# Reading a nanobody interface with a DUF2949 protein

Our starting design is a nanobody that sits on a patch of helix and loop in its target, a DUF2949 domain-containing protein from Cyanophyceae. Every structure and binding effect here is predicted by a model, and none is an experimental finding.

Target sequence: MQPTLQTVIQPTSQPTSQPTLQQRLVKFLEHDLSIPTSAINMGLRQQEQSAPLPDNLLPMVLWQYGLITIEQLDQVFDWMEKA

Starting nanobody: QVQLVESGGGMVQPGGSLRLSCAASGFTFSDSPMSWVRRAPGKGPEWVSVILPDRGRTSYADSVEGRFTISRDNAKNTLYLQMNSLKPEDTALYYCARFKTQDEEGGLFYWGQGTQVTVSS

Here is the predicted structure of the unmutated complex.
Amino acid sequence: MQPTLQTVIQPTSQPTSQPTLQQRLVKFLEHDLSIPTSAINMGLRQQEQSAPLPDNLLPMVLWQYGLITIEQLDQVFDWMEKA
Amino acid sequence: QVQLVESGGGMVQPGGSLRLSCAASGFTFSDSPMSWVRRAPGKGPEWVSVILPDRGRTSYADSVEGRFTISRDNAKNTLYLQMNSLKPEDTALYYCARFKTQDEEGGLFYWGQGTQVTVSS
């Protein structure tokens, strides 16, 4: 669990030990797309500083800052449809 | 000069439907991820939906998923939002939005003037 991400982006308390969509998204970015944790954390920080955004916009912030390609963004959207 | 002009708003009863349109100019629409953002009275902006340019992949806020459908027509430089099963909490000013790239200053989006949607019985 990545409590910093959950606490910053989703102000609501999480009800259980089950992973949230954002937790699963971060794992997918790190594992399947090999995105460095530092890039993911930078995207989360930018998302927090701009305005509260839902978890499914993190990939857009990463793309905006050049941290993932448009092809990787498509892969994330494919993954989100099946998740 | 990015221009985004929304239309199609209006007053509708709960359970009704509306289709919003957004005419875009001043940038390469077919290469741009596009979004709808809304602002309810007395609240900050809430992201509604996004559509990617090539394959038309989409994502939605939980509050509208299953009820709203974002679409685009790249030949007409037009973005759409089909809103079904409207609820009073969907009352808001709806903005067509273009995501900025890292080379552009400011916040996350360029947006237009918005079109008002009011859902009341």

Numbering runs sequentially along each chain and follows no antibody scheme. The binder's Pro33 in CDR1, Val50 and Leu52 in CDR2, and Phe99 in CDR3 surround target Met60. CDR2 also reaches target Phe77 and nearby acidic residues, the CDR3 backbone hydrogen-bonds to target Gln64, and framework Trp47 rests on a target loop. Each mutant is made from, and compared with, the incumbent, the best nanobody so far.

1. What happens with V50Y and K100N, given that Val50 touches target Met60 and Phe77, and Lys100 makes a backbone hydrogen bond to target Gln64? Predicted affinity is lower, and the mutant cannot be placed reliably. Tyrosine may be too bulky here, though either mutation could be responsible.

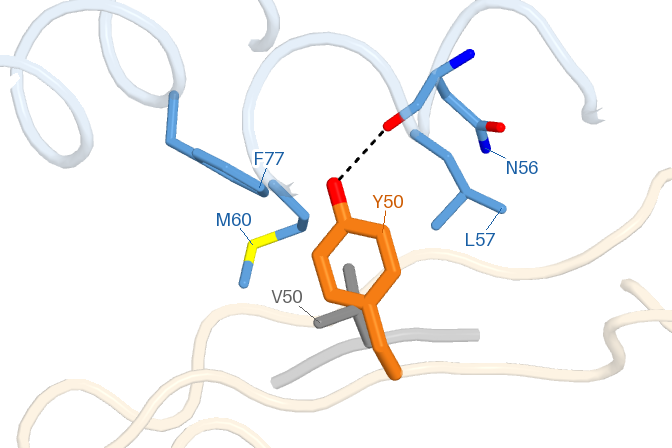
V50Y beside target Asn56, Leu57, Met60 and Phe77, with the old side chain gray, the new one orange and target residues blue. Throughout, dashed lines are the polar contacts of just the one model drawn; the text counts only contacts that most of the models share.

2. How do K100S and L108Q fare? Both original residues make backbone hydrogen bonds to target Gln64, and Leu108 also leans on target Leu53. The pair is predicted to be damaging, leaving the binding arrangement uncertain. Polar glutamine may be a poor substitute at a hydrophobic contact.

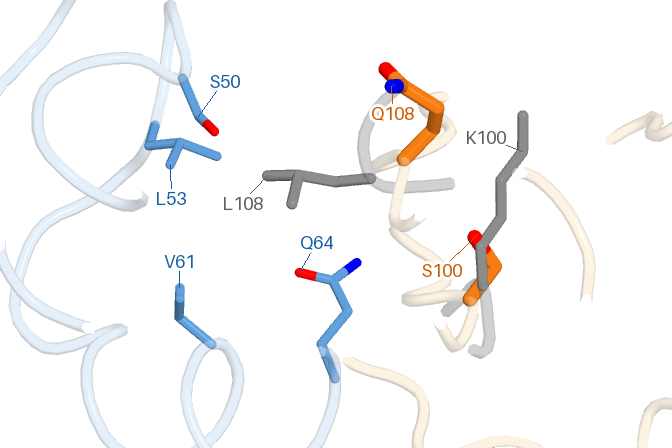
L108Q and K100S with target Ser50, Leu53, Val61 and Gln64.

3. What about L52R with R57K? Leu52 lies against target Met60, Leu73, Asp74 and Phe77, while Arg57 touches target Phe77 and forms salt bridges with Asp78 and Glu81. The modelled interface deteriorates, and no dependable complex emerges. A charge at position 52, among mostly nonpolar neighbours, is a plausible cause.

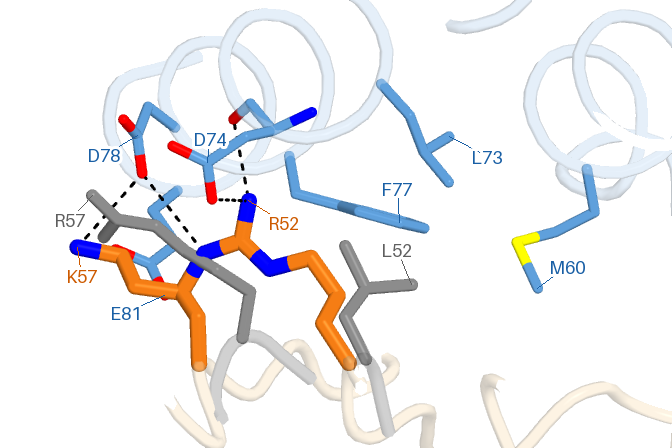
L52R and R57K with target Met60, Leu73, Asp74, Phe77, Asp78 and Glu81.

4. Binder Arg55 grazes target Asp74, while Gln102 pairs its backbone with that of target Gln64 and touches Tyr65. What follows from R55G and Q102V? The mutant is predicted to bind more weakly, with no clear orientation. Glycine might loosen CDR2, or branched valine might distort CDR3.

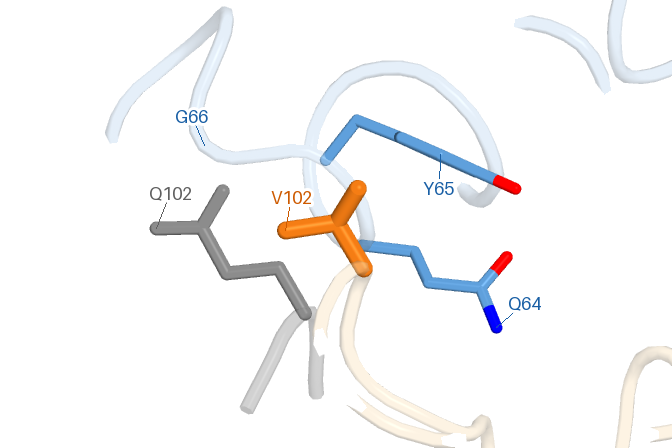
Q102V beside target Gln64, Tyr65 and Gly66.

5. What does K100T do alone, where lysine makes its backbone hydrogen bond to target Gln64? It is predicted to be tolerated, with no real gain, so the incumbent stays. Threonine keeps the bond, and binder Leu108 now also presses against that glutamine. A backbone contact probably depends little on the lysine side chain.

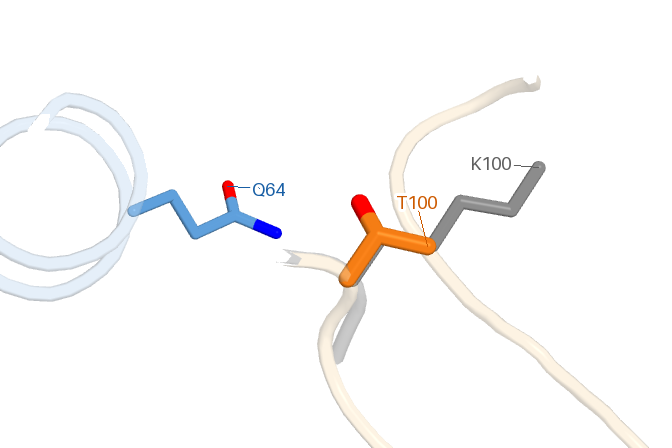
K100T beside target Gln64.

6. Suppose R55N and R57F replace the arginine brushing target Asp74 and the one bridging to target Asp78 and Glu81. What then? The model predicts lower affinity and offers no trustworthy placement. Removing positive charges beside an acidic patch is the likely cost, though we cannot divide it between the mutations.

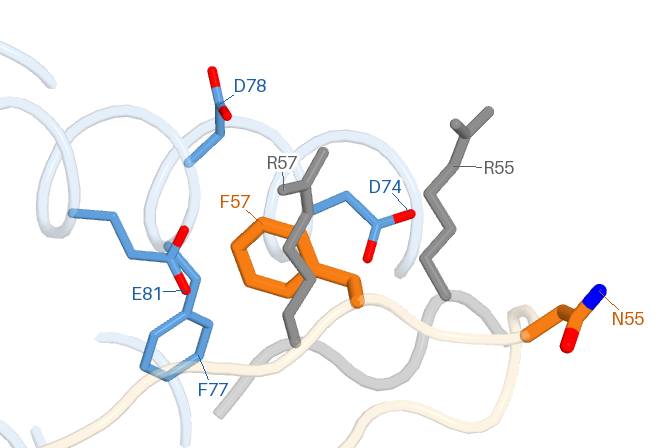
R57F and R55N with target Asp74, Phe77, Asp78 and Glu81.

7. Binder Phe99 rests on target Met60 and Gln64. What should we expect of F99D? This mutation is predicted to be damaging, and the docking becomes uncertain. Aspartate probably fills the ring's space poorly while putting a charge beside methionine.

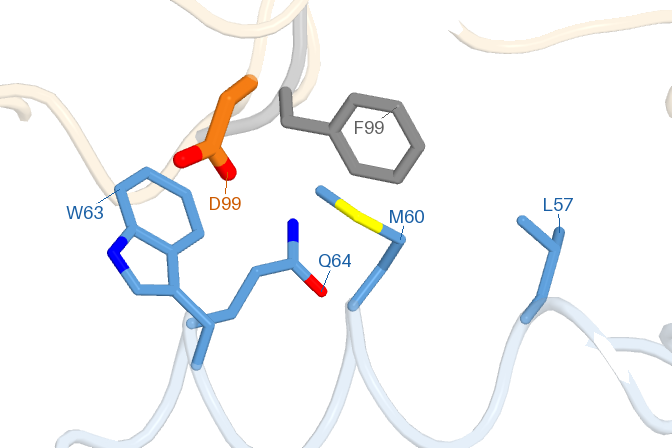
F99D, laid onto the earlier design's pose, with target Leu57, Met60, Trp63 and Gln64.

8. And T101K with Q102P? Thr101 skims target Trp63 and Gln64, while Gln102 has its backbone bond to target Gln64 and its contact with Tyr65. Predicted affinity is about the same, and neither mutation is kept. Lys101 remains peripheral, and Pro102 loses the bond but nestles against target Trp63, Gln64 and Gly66, which may compensate.

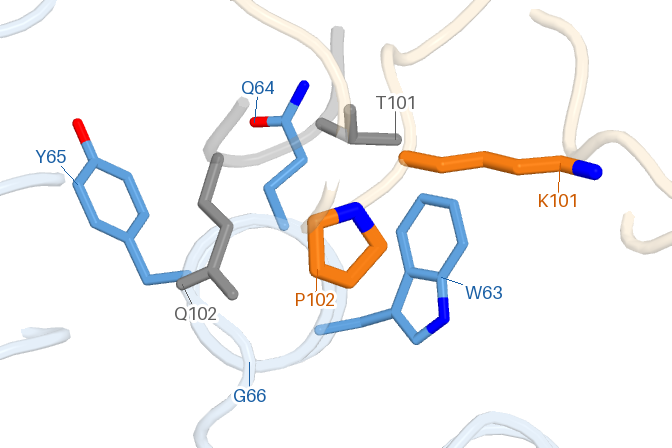
Q102P and T101K with target Trp63, Gln64, Tyr65 and Gly66.

9. Where do F99R and K100L lead, replacing the ring on target Met60 and Gln64 and the lysine whose backbone bonds to that glutamine? The mutant is predicted to bind more weakly, without a convincing bound structure. As with aspartate, charge at position 99 may be unwelcome, although Leu100 could contribute.

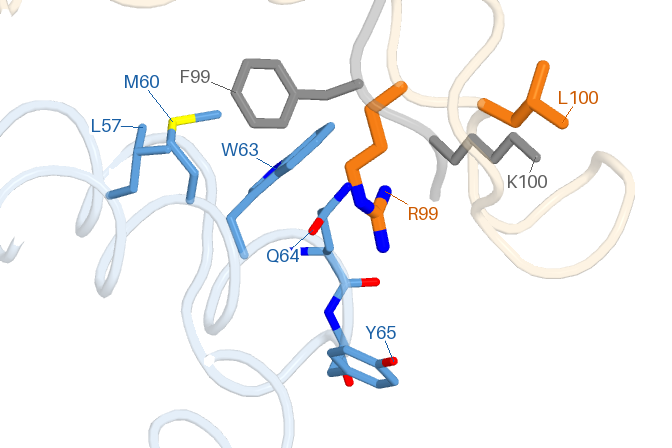
F99R and K100L, laid onto the earlier design's pose, with target Leu57, Met60, Trp63, Gln64 and Tyr65.

10. How does L52M affect the spot where leucine meets target Met60, Leu73, Asp74 and Phe77? Here the modelled interface deteriorates, and the new contacts cannot be trusted. Since methionine is also hydrophobic, leucine's compact, branched shape seems to matter.

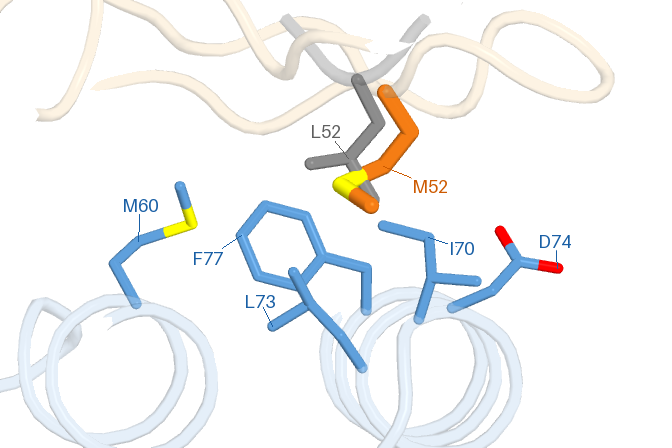
L52M among target Met60, Ile70, Leu73, Asp74 and Phe77.

11. What comes of R57K with F99W? Arg57 touches target Phe77 and bridges to Asp78 and Glu81, while Phe99 covers target Met60 and Gln64. Predicted affinity is far higher, and this mutant replaces the start as the incumbent. Lys57 keeps both salt bridges, and Trp99 retains the old ring's contacts while reaching target Leu57. The larger ring plausibly fills the site better, but neither mutation is tested alone.

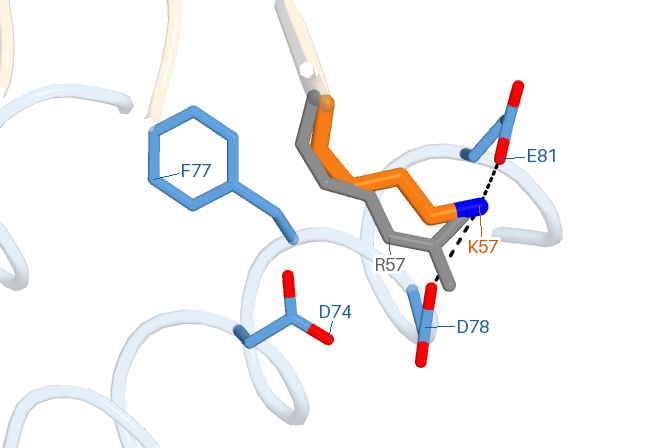
R57K with target Asp74, Phe77, Asp78 and Glu81.

12. On this incumbent, what does V50A do where valine contacts target Met60 and Phe77? It is predicted to be severely damaging, with no reliable fit to the target. Alanine probably leaves a cavity. Together with the tyrosine mutant, this suggests a space of roughly valine's size.

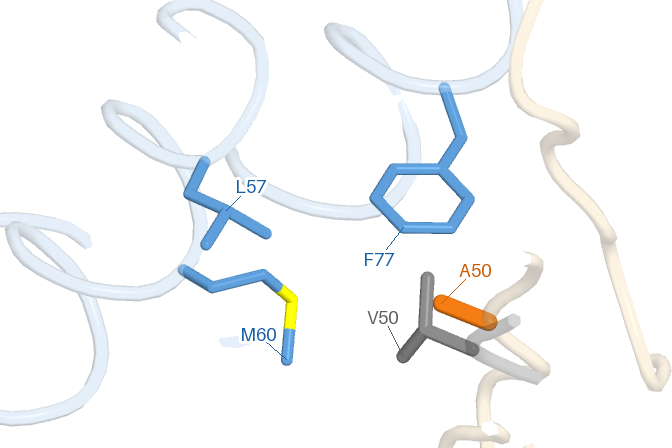
V50A beside target Leu57, Met60 and Phe77.

13. Binder Trp99 touches target Leu57, Met60 and Gln64, whereas Phe109 has no lasting target contact. What of W99F with F109E? The mutant is predicted to bind far more weakly. Phe99 loses target Leu57, and Glu109 finds no steady partner. The smaller ring may explain some of this, but glutamate could also unsettle CDR3 itself.

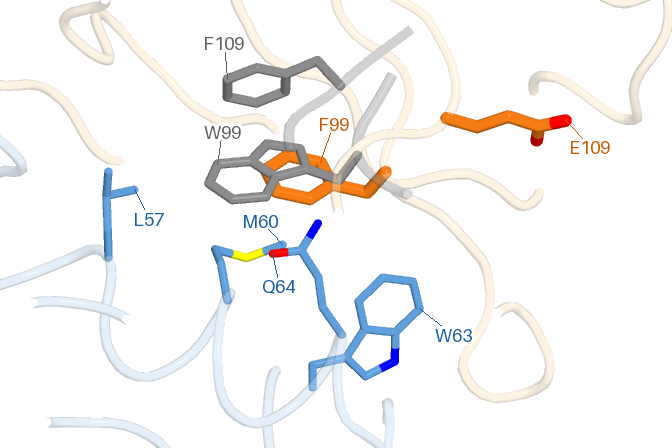
W99F and F109E with target Leu57, Met60, Trp63 and Gln64.

14. How about R55K with W99Y? In the incumbent, Arg55 forms salt bridges with target Asp74 and Asp78, and Trp99 spans target Leu57, Met60 and Gln64. The modelled interface improves, so both mutations are carried forward. Lys55 only brushes target Asp74, Tyr99 keeps just target Met60 and Gln64, and the nanobody shifts. Binder Val37 takes over from Leu108 against target Leu53, and Leu52 gains contact with target Asp74. Binder Trp47 trades target Pro54 for a backbone hydrogen bond to Asp55, while Ser59 loses its bond to target Asn56. The local contacts do not explain the gain, which may come from the new seating.

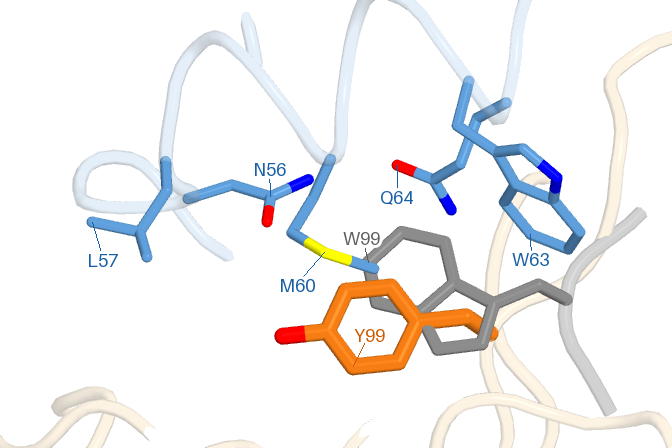
W99Y with target Asn56, Leu57, Met60, Trp63 and Gln64.

15. What results from Q102W, where glutamine bonds backbone to backbone with target Gln64 and touches Tyr65? The mutation is predicted to be advantageous and joins the incumbent. Trp102 preserves the bond and lies against both target residues. Its broad ring probably adds packing without disturbing the backbone.

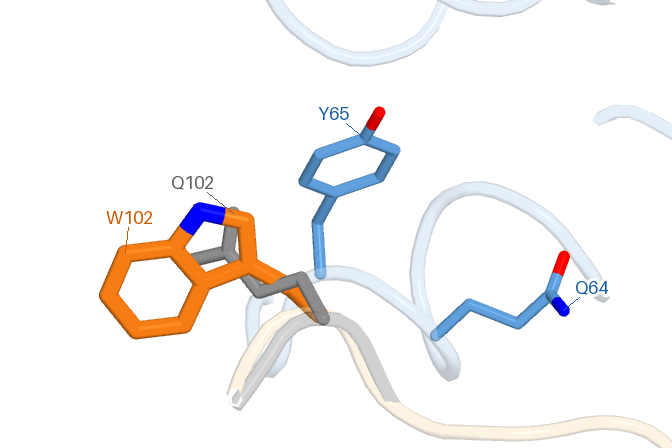
Q102W beside target Gln64 and Tyr65.

16. Binder Pro33 sits against target Met60 and Trp63, and Tyr99 against target Met60 and Gln64. What do P33M and Y99L bring? Predicted affinity is far lower, and the bound geometry is unresolved. Losing proline's rigidity, the flat aromatic ring, or both may spoil the fit around target Met60.

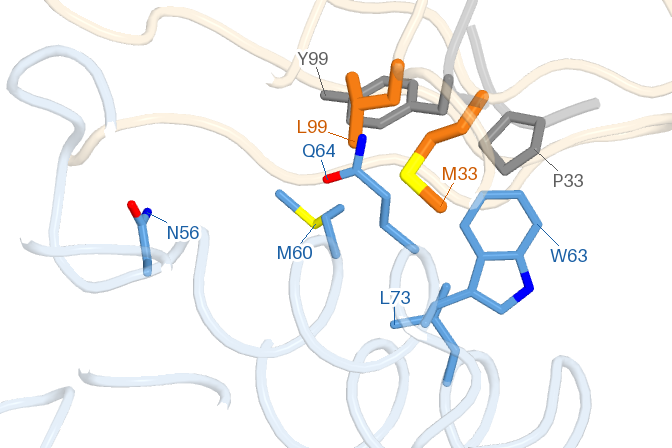
P33M and Y99L with target Asn56, Met60, Trp63, Gln64 and Leu73.

The best design overall is mutant 15, which carries R55K, R57K, F99Y and Q102W relative to the start. It is predicted to bind far more tightly than the starting nanobody, and its interface is modelled with confidence.

Final nanobody: QVQLVESGGGMVQPGGSLRLSCAASGFTFSDSPMSWVRRAPGKGPEWVSVILPDKGKTSYADSVEGRFTISRDNAKNTLYLQMNSLKPEDTALYYCARYKTWDEEGGLFYWGQGTQVTVSS

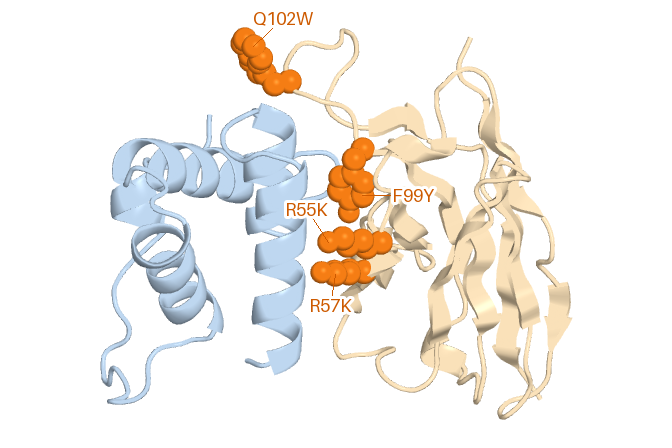
The final complex, with the target pale blue, the binder pale orange and side chains that differ from the start as orange spheres.

What, then, does this target want? The predictions favor a snug hydrophobic core around target Met60 and Phe77, built from binder Pro33, Val50, Leu52 and an aromatic residue at 99. Beside it they favor positive side chains at 55 and 57, where the final lysines both bridge to target Asp74 and Lys57 also reaches Asp78.

Along CDR3, they favor backbone hydrogen bonds from positions 100, 102 and 108 to target Gln64, with tryptophan at 102 against target Gln64 and Tyr65. Position 100 accepts lysine or threonine. In the final model, the binder's hydrophobic Val37, Trp47, Phe109 and Trp111 cover the target loop around Leu53.

The predictions argue most directly against alanine at 50, methionine at 52 and aspartate at 99. Paired mutations give less certain warnings against bulk at 50, charge at 52 or 109, other nonaromatic residues at 99, and stripping the positive charges from 55 and 57.